Client: The target is an iron chaperone from Bacillota, or possibly one domain of it.

Target sequence: MSWQMPTFALHGNLVHFAAHKNHIGFYPGPSGIDAFKHELSEYKGAKGSVQFPLDKLLPYDLISRVVKFRVTENTKLAANRLKKKN

Starting nanobody sequence: QVQLVESGGGLVQAGGSLRLSCAASGFTITDSYSRWYRQAPGKEREWVAAIDVGGDDTYYADSVKGRFTISRDNAKNTVYLQMNSLKPEDTAVYYCNVLKIVSPSTLGEYWGQGTQVTVSA

Here is the predicted structure of the unmutated complex.
Amino acid sequence: MSWQMPTFALHGNLVHFAAHKNHIGFYPGPSGIDAFKHELSEYKGAKGSVQFPLDKLLPYDLISRVVKFRVTENTKLAANRLKKKN
Amino acid sequence: QVQLVESGGGLVQAGGSLRLSCAASGFTITDSYSRWYRQAPGKEREWVAAIDVGGDDTYYADSVKGRFTISRDNAKNTVYLQMNSLKPEDTAVYYCNVLKIVSPSTLGEYWGQGTQVTVSA
């Protein structure tokens, strides 16, 4: 019997992944990187991105928390826009 | 349905060789990262080998360097691990793993159920 692990299939406008030659790029944006900078410091990265190397398991809990942060942030921005359209 | 099915495990004497296969169905392994992990009883799962998206570069844990070779046959949708000069310390369940960017917002990680490799002294 074959087994599938969780897929991160959410919120493409807020976060995305990209395939590079020897790593997975994770792009939660600058606010996502900044909010979790201490936990993300072990990974190579840039202002809006981090790299997950092929020789390590994906940090699912960390990725999930960064994505949830971005979802929450975006929800607050959308709510604020609706208030201003009065 | 996405599946990874490992085969080729078994019992072998130290110094022997085995070739593991990992056949994928329900998706193509083209443009994916393929990896092998292993887990011995009472130990954490450890990375063994990887092959990159293009199939050009391979990477190995220090403990298997020079003895194991990962390869991929896109036409057969299959990943291989050639294991030579086997040692009792290589005894473990070996797991196939594939990482694939299905779309910009979708990262898929797939695991096989594992195949037992037992190396007797």

Consultant: Every gain, loss or lack of change described here is computed rather than measured, as is every structure.

Client: With residues numbered sequentially along each chain, what does mutating the binder's serine 105 to methionine do?

Consultant: It is predicted to be neutral, so the starting design remains the incumbent, the best design so far. Position 105 lies in CDR3, the third binding loop. Neither version can be placed reliably on the target, so the longer, greasier side chain has no dependable contacts to compare.

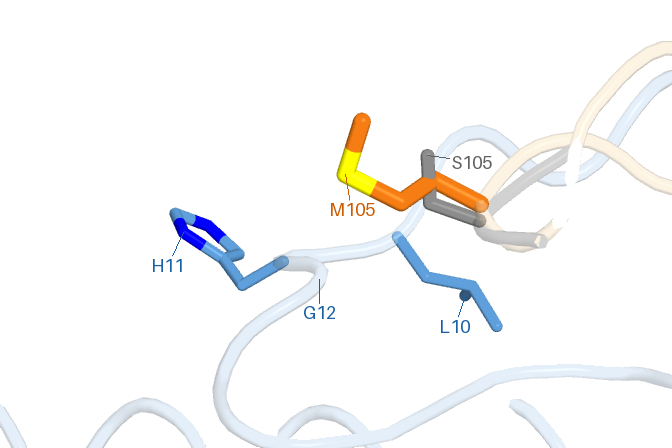
Serine 105 to methionine, with the old side chain in gray, the new one in orange, and target Leu10, His11 and Gly12 in blue. In every panel, a dashed line is a polar contact in that particular model; the text counts only contacts that most of the models share.

Client: What about aspartate 57 to isoleucine, in CDR2?

Consultant: Predicted affinity decreases. The mutation trades a negative charge for a branched hydrocarbon, but the binding mode is uncertain before and after, so no particular contact accounts for the loss.

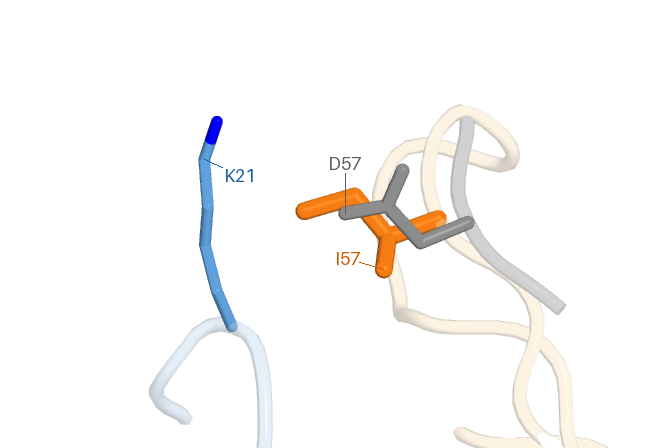
Aspartate 57 to isoleucine, shown with target Lys21.

Client: And proline 104 to alanine, in CDR3?

Consultant: That variant scores below the incumbent. Proline restricts the backbone, so alanine may loosen the loop. This is an inference from chemistry, as neither design settles convincingly on the target.

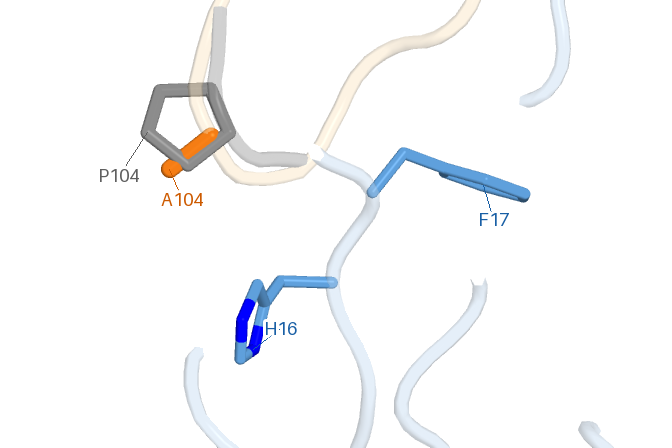
Proline 104 to alanine, shown with target His16 and Phe17.

Client: Suppose threonine 106 to valine is combined with leucine 107 to tyrosine.

Consultant: The pair is predicted to be deleterious. One CDR3 position loses a hydroxyl while its neighbor gains a bulky aromatic ring. Their effects cannot be separated, and the placement on the target remains doubtful.

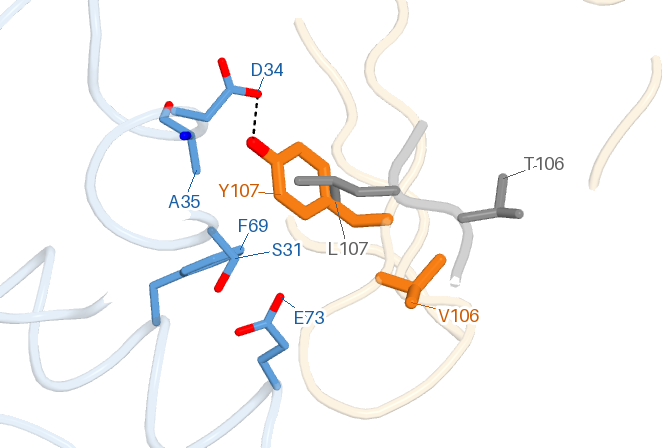
Threonine 106 to valine and leucine 107 to tyrosine, with the old binder overlaid on the new pose near target Asp34, Phe69 and Glu73.

Client: How does tyrosine 33 to asparagine fare, in CDR1?

Consultant: Predicted affinity falls. Asparagine can still form hydrogen bonds but lacks tyrosine's broad packing surface. That may matter, although neither model is firm enough to show what the ring touches.

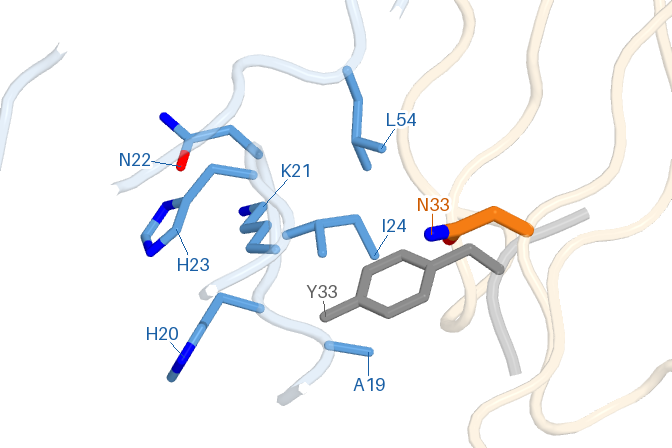
Tyrosine 33 to asparagine, shown with target Ala19 through Ile24 and Leu54.

Client: What happens nearby with arginine 35 to serine?

Consultant: It scores below the starting design. A long, positively charged side chain becomes a short, neutral one with much less reach. With the complex unresolved, the cause of the drop stays open.

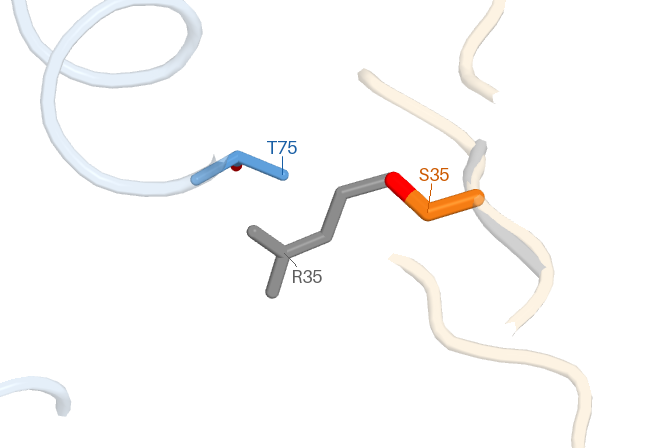
Arginine 35 to serine, with the old binder overlaid on the new pose near target Thr75.

Client: And aspartate 52 to lysine together with threonine 106 to isoleucine?

Consultant: Predicted affinity decreases. This reverses a charge in CDR2 and makes CDR3 more hydrophobic. Either mutation could be responsible, and there are no trustworthy contacts to decide between them.

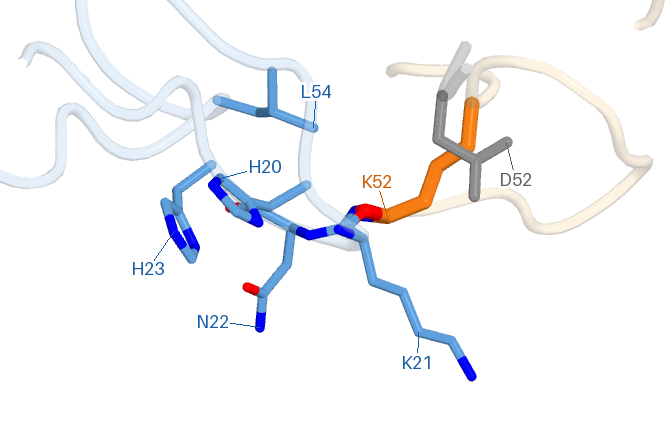
Aspartate 52 to lysine, shown with target His20 through His23 and Leu54.

Client: What about aspartate 52 to isoleucine with proline 104 to serine?

Consultant: This combination is predicted to be deleterious. CDR2 loses a carboxylate and CDR3 loses a backbone restraint. Both positions feature in earlier losing variants, but the uncertain geometry offers no further explanation.

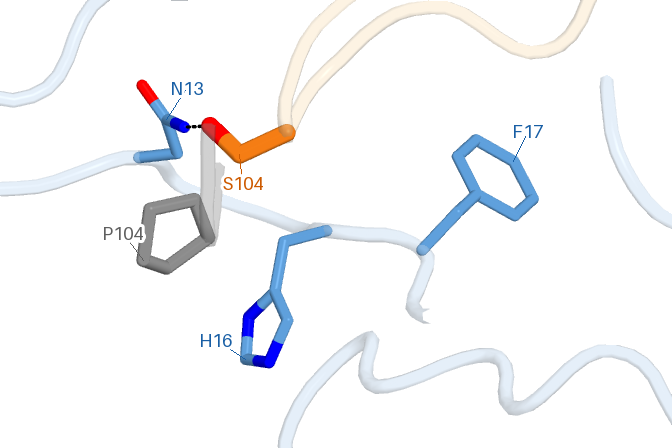
Proline 104 to serine, shown with target Asn13, His16 and Phe17.

Client: What does serine 105 to arginine do?

Consultant: Predicted affinity falls, and the binder still has no well-defined position on the target. Methionine is tolerated here, so length alone seems an unlikely cause. Arginine's charged, bulky tip may be less suitable.

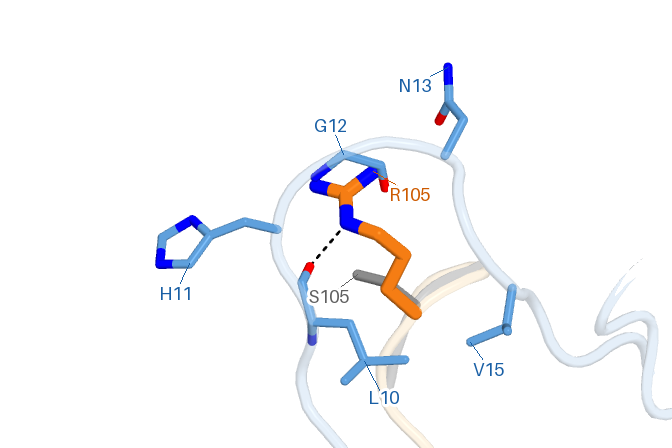
Serine 105 to arginine, shown with target Leu10, Gly12, Asn13 and Val15.

Client: And arginine 35 to threonine?

Consultant: The variant scores below the incumbent, again without a reliable binding mode. Both small hydroxyl-bearing replacements lose ground, which suggests that arginine's reach or charge is useful.

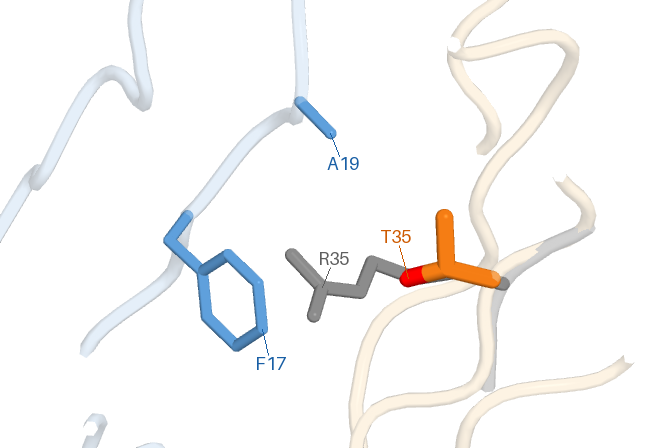
Arginine 35 to threonine, with the old binder overlaid on the new pose near target Phe17 and Ala19.

Client: What about leucine 99 to tryptophan with serine 105 to lysine, both in CDR3?

Consultant: Predicted affinity rises, and this variant becomes the incumbent, so both mutations carry forward. The binder now adopts a credible pose. Its Trp99 rests against target Ile24, Phe52, Pro53, Leu54 and Leu58, a hydrophobic patch that plausibly suits a large indole ring.

Binder Lys105 lies against target Leu10, pairs with it through a backbone hydrogen bond, and also bonds to the backbone of target Gly12. Lysine offers both a hydrocarbon stem for packing and a polar tip. Since the mutations arrive together, neither can take the credit alone.

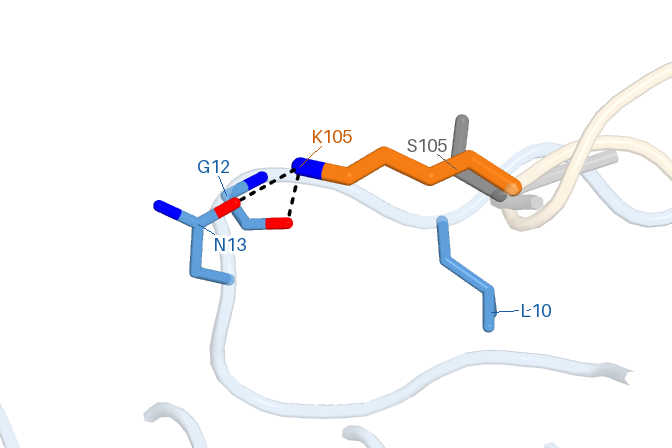
Serine 105 to lysine, shown with target Leu10, Gly12 and Asn13.

Client: From there, what do isoleucine 101 to alanine and tyrosine 110 to phenylalanine do?

Consultant: Predicted affinity falls sharply. In the incumbent's CDR3, Ile101 sits against target Phe17, Ala18, Ala19 and Ile24, while Tyr110 touches target Gln4. After the mutations, the pose is no longer dependable. Alanine may be too small to cover that nonpolar strand surface, but this variant cannot separate that effect from the loss of the tyrosine hydroxyl.

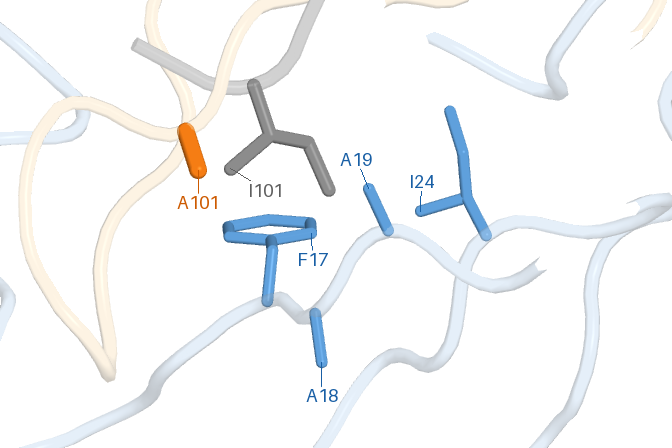
Isoleucine 101 to alanine, shown with target Phe17, Ala18, Ala19 and Ile24.

Client: How does tyrosine 33 to asparagine behave in this background?

Consultant: It is predicted to be strongly deleterious. Binder Tyr33 nestles among target Ala19, His20, Asn22, His23, Ile24 and Leu54, and hydrogen-bonds to the backbones of those histidines. With asparagine, the binder's placement becomes uncertain. The short amide probably cannot fill the space or reach the same backbone groups.

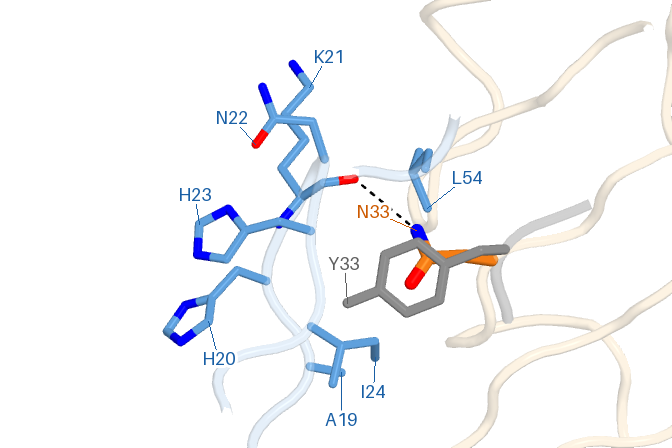
Tyrosine 33 to asparagine, with target residues including His20, His23, Ile24 and Leu54.

Client: And tyrosine 33 to valine?

Consultant: It scores below the incumbent, though the drop is less severe than with asparagine. The well-defined pose again disappears. Valine retains some hydrophobic character, which may soften the loss, but it has neither the ring for broad packing nor the hydroxyl for bonding to the target's backbone. Tyr33 stays.

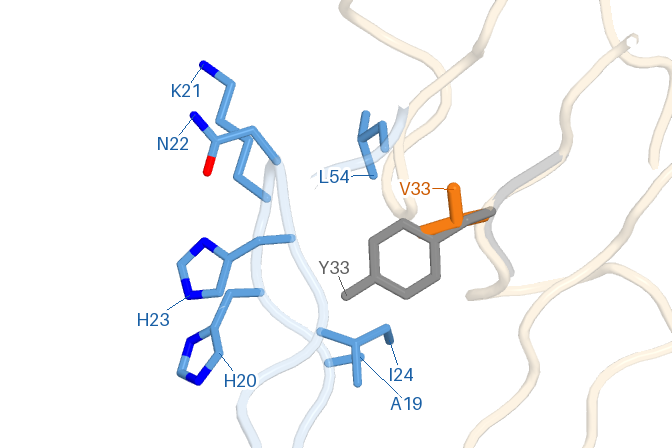
Tyrosine 33 to valine, shown with target Ala19 through Ile24 and Leu54.

Client: What happens with glycine 108 to phenylalanine, in CDR3?

Consultant: Predicted affinity increases greatly, making this the new incumbent. Binder Gly108 only grazes target Thr7, whereas Phe108 lies against target Met5 and Pro6, whose nonpolar side chains are good partners for an aromatic ring.

The neighbors change too. Binder Leu107 and Glu109 gain backbone hydrogen bonds to target Thr7, although Leu107 loses its contact with target Leu58. The ring probably adds buried surface, and replacing flexible glycine may help align the loop with the target's N-terminal stretch.

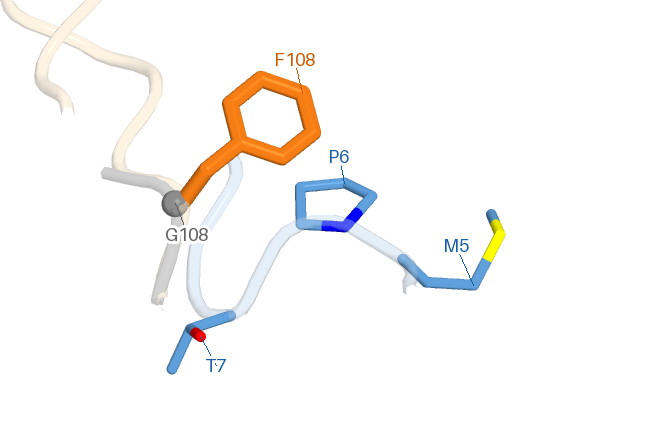
Glycine 108 to phenylalanine, shown with target Met5, Pro6 and Thr7.

Client: What about aspartate 52 to glutamine?

Consultant: That scores far below the incumbent. Binder Asp52 lies against target Lys21 and forms a salt bridge with it. Glutamine keeps the packing but cannot supply the charge pairing.

Other contacts also go: binder Val53 loses its backbone hydrogen bond with target Lys21, binder Tyr33 leaves target Asn22, and framework Trp47 loses its bond to the backbone of target Leu54. The salt bridge therefore seems to hold CDR2 and its surroundings in position.

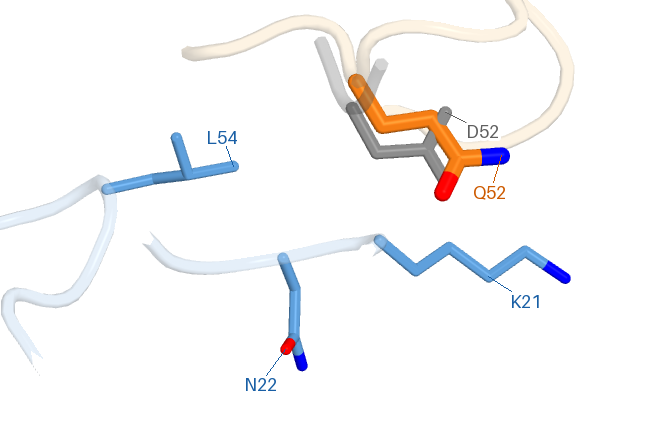
Aspartate 52 to glutamine, shown with target Lys21, Asn22 and Leu54.

Client: And valine 102 to proline, in CDR3?

Consultant: It is predicted to be beneficial and joins the incumbent. Neither residue makes a lasting contact with the target, so direct interactions do not explain the gain. Elsewhere, binder Leu107 regains target Leu58, while binder Ile101 loses target Ala18. One possibility is that proline stiffens the loop in a shape suited to binding.

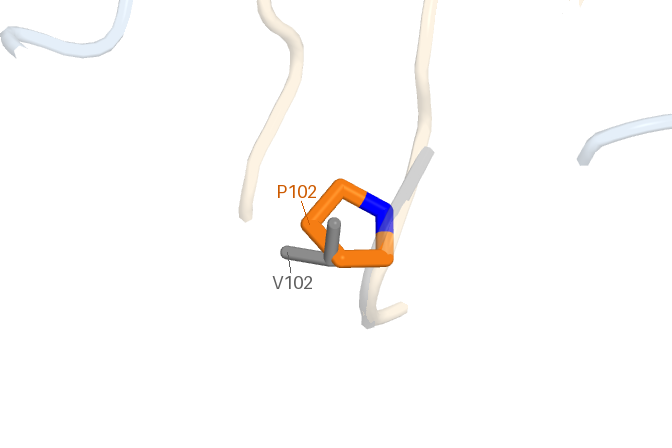
Valine 102 to proline, with no target residue near enough to be drawn.

Client: What do isoleucine 101 to valine and tyrosine 110 to phenylalanine do together?

Consultant: They are predicted to be neutral, so the incumbent keeps Ile101 and Tyr110. Valine covers target Phe17, Ala19 and Ile24 just as isoleucine does. Binder Phe110 loses tyrosine's hydrogen bond to target Gln4 and has no persistent partner, while binder Trp99 picks up contact with target Phe52.

The same mutation at 110 accompanies alanine 101 in the variant that falls sharply. That points to inadequate bulk at 101 as the likelier cause there, though the backgrounds differ.

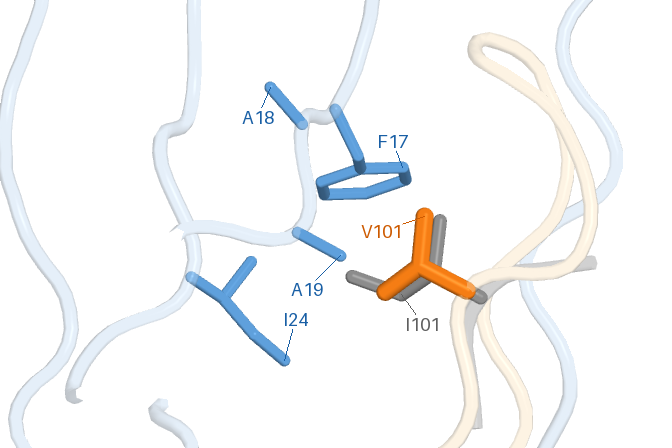
Isoleucine 101 to valine, shown with target Phe17, Ala18, Ala19 and Ile24.

Client: How about alanine 50 to isoleucine with valine 53 to leucine, in CDR2?

Consultant: Predicted affinity decreases, and neither is kept. Both larger side chains add contacts: binder Ile50 reaches target Asp55 as well as Leu54, and binder Leu53 reaches target Ala19 while keeping its packing and backbone bond with Lys21.

However, binder Tyr33 stops packing against target Asn22 and His23, and binder Arg35 against target Leu54. The added bulk may displace more useful neighbors, though either mutation could be the cause.

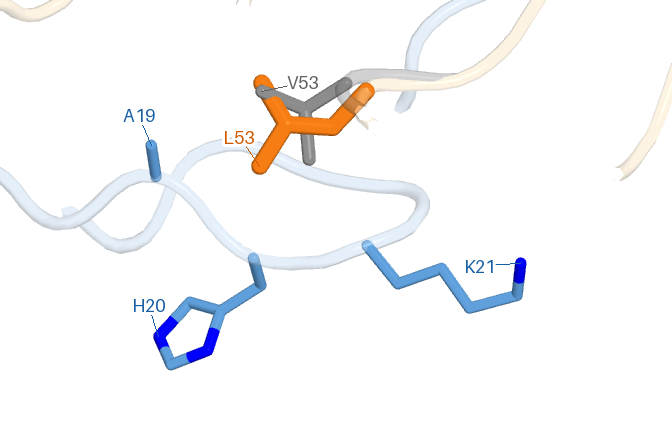
Valine 53 to leucine, shown with target Ala19, His20 and Lys21.

Client: Which design is best overall?

Consultant: It combines leucine 99 to tryptophan, valine 102 to proline, serine 105 to lysine and glycine 108 to phenylalanine, all in CDR3. Its predicted affinity is far above that of the start, with moderate confidence in the modelled interface.

Final sequence: QVQLVESGGGLVQAGGSLRLSCAASGFTITDSYSRWYRQAPGKEREWVAAIDVGGDDTYYADSVKGRFTISRDNAKNTVYLQMNSLKPEDTAVYYCNVWKIPSPKTLFEYWGQGTQVTVSA

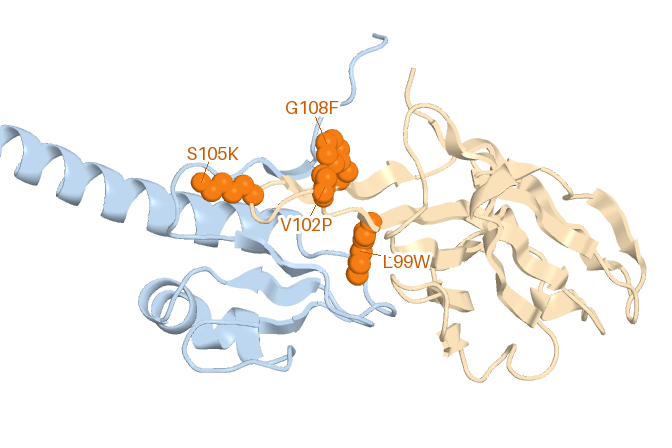
The whole final complex, with the target in pale blue, the binder in pale orange and the mutated side chains as orange spheres.

Client: What does this target want from a binder?

Consultant: The predictions favor a CDR3 that covers nonpolar surface while pairing with the target's backbone. Binder Trp99, Ile101 and Leu107 share the patch around target Phe17, Ile24, Leu54 and Leu58, and valine also appears adequate at 101. An aromatic ring at binder position 108 suits target Met5 and Pro6. Proline at 102 may support the loop's shape, while Lys105, favored in combination with Trp99, engages the target loop around Leu10.

Outside CDR3, they favor tyrosine at binder position 33 for packing and hydrogen bonding, and arginine at 35, which reaches the backbone of target Leu54 and Lys56. They also favor a negative charge at binder position 52, which joins Asp56 and Asp57 in salt bridges to target Lys21.

They argue against shrinking the binder's Tyr33 or Arg35, removing the charge at 52 or 57, or replacing Pro104. With less certainty, because those mutations come in pairs, they also disfavor alanine at 101 and added bulk at both 50 and 53, where new contacts come at the expense of existing ones.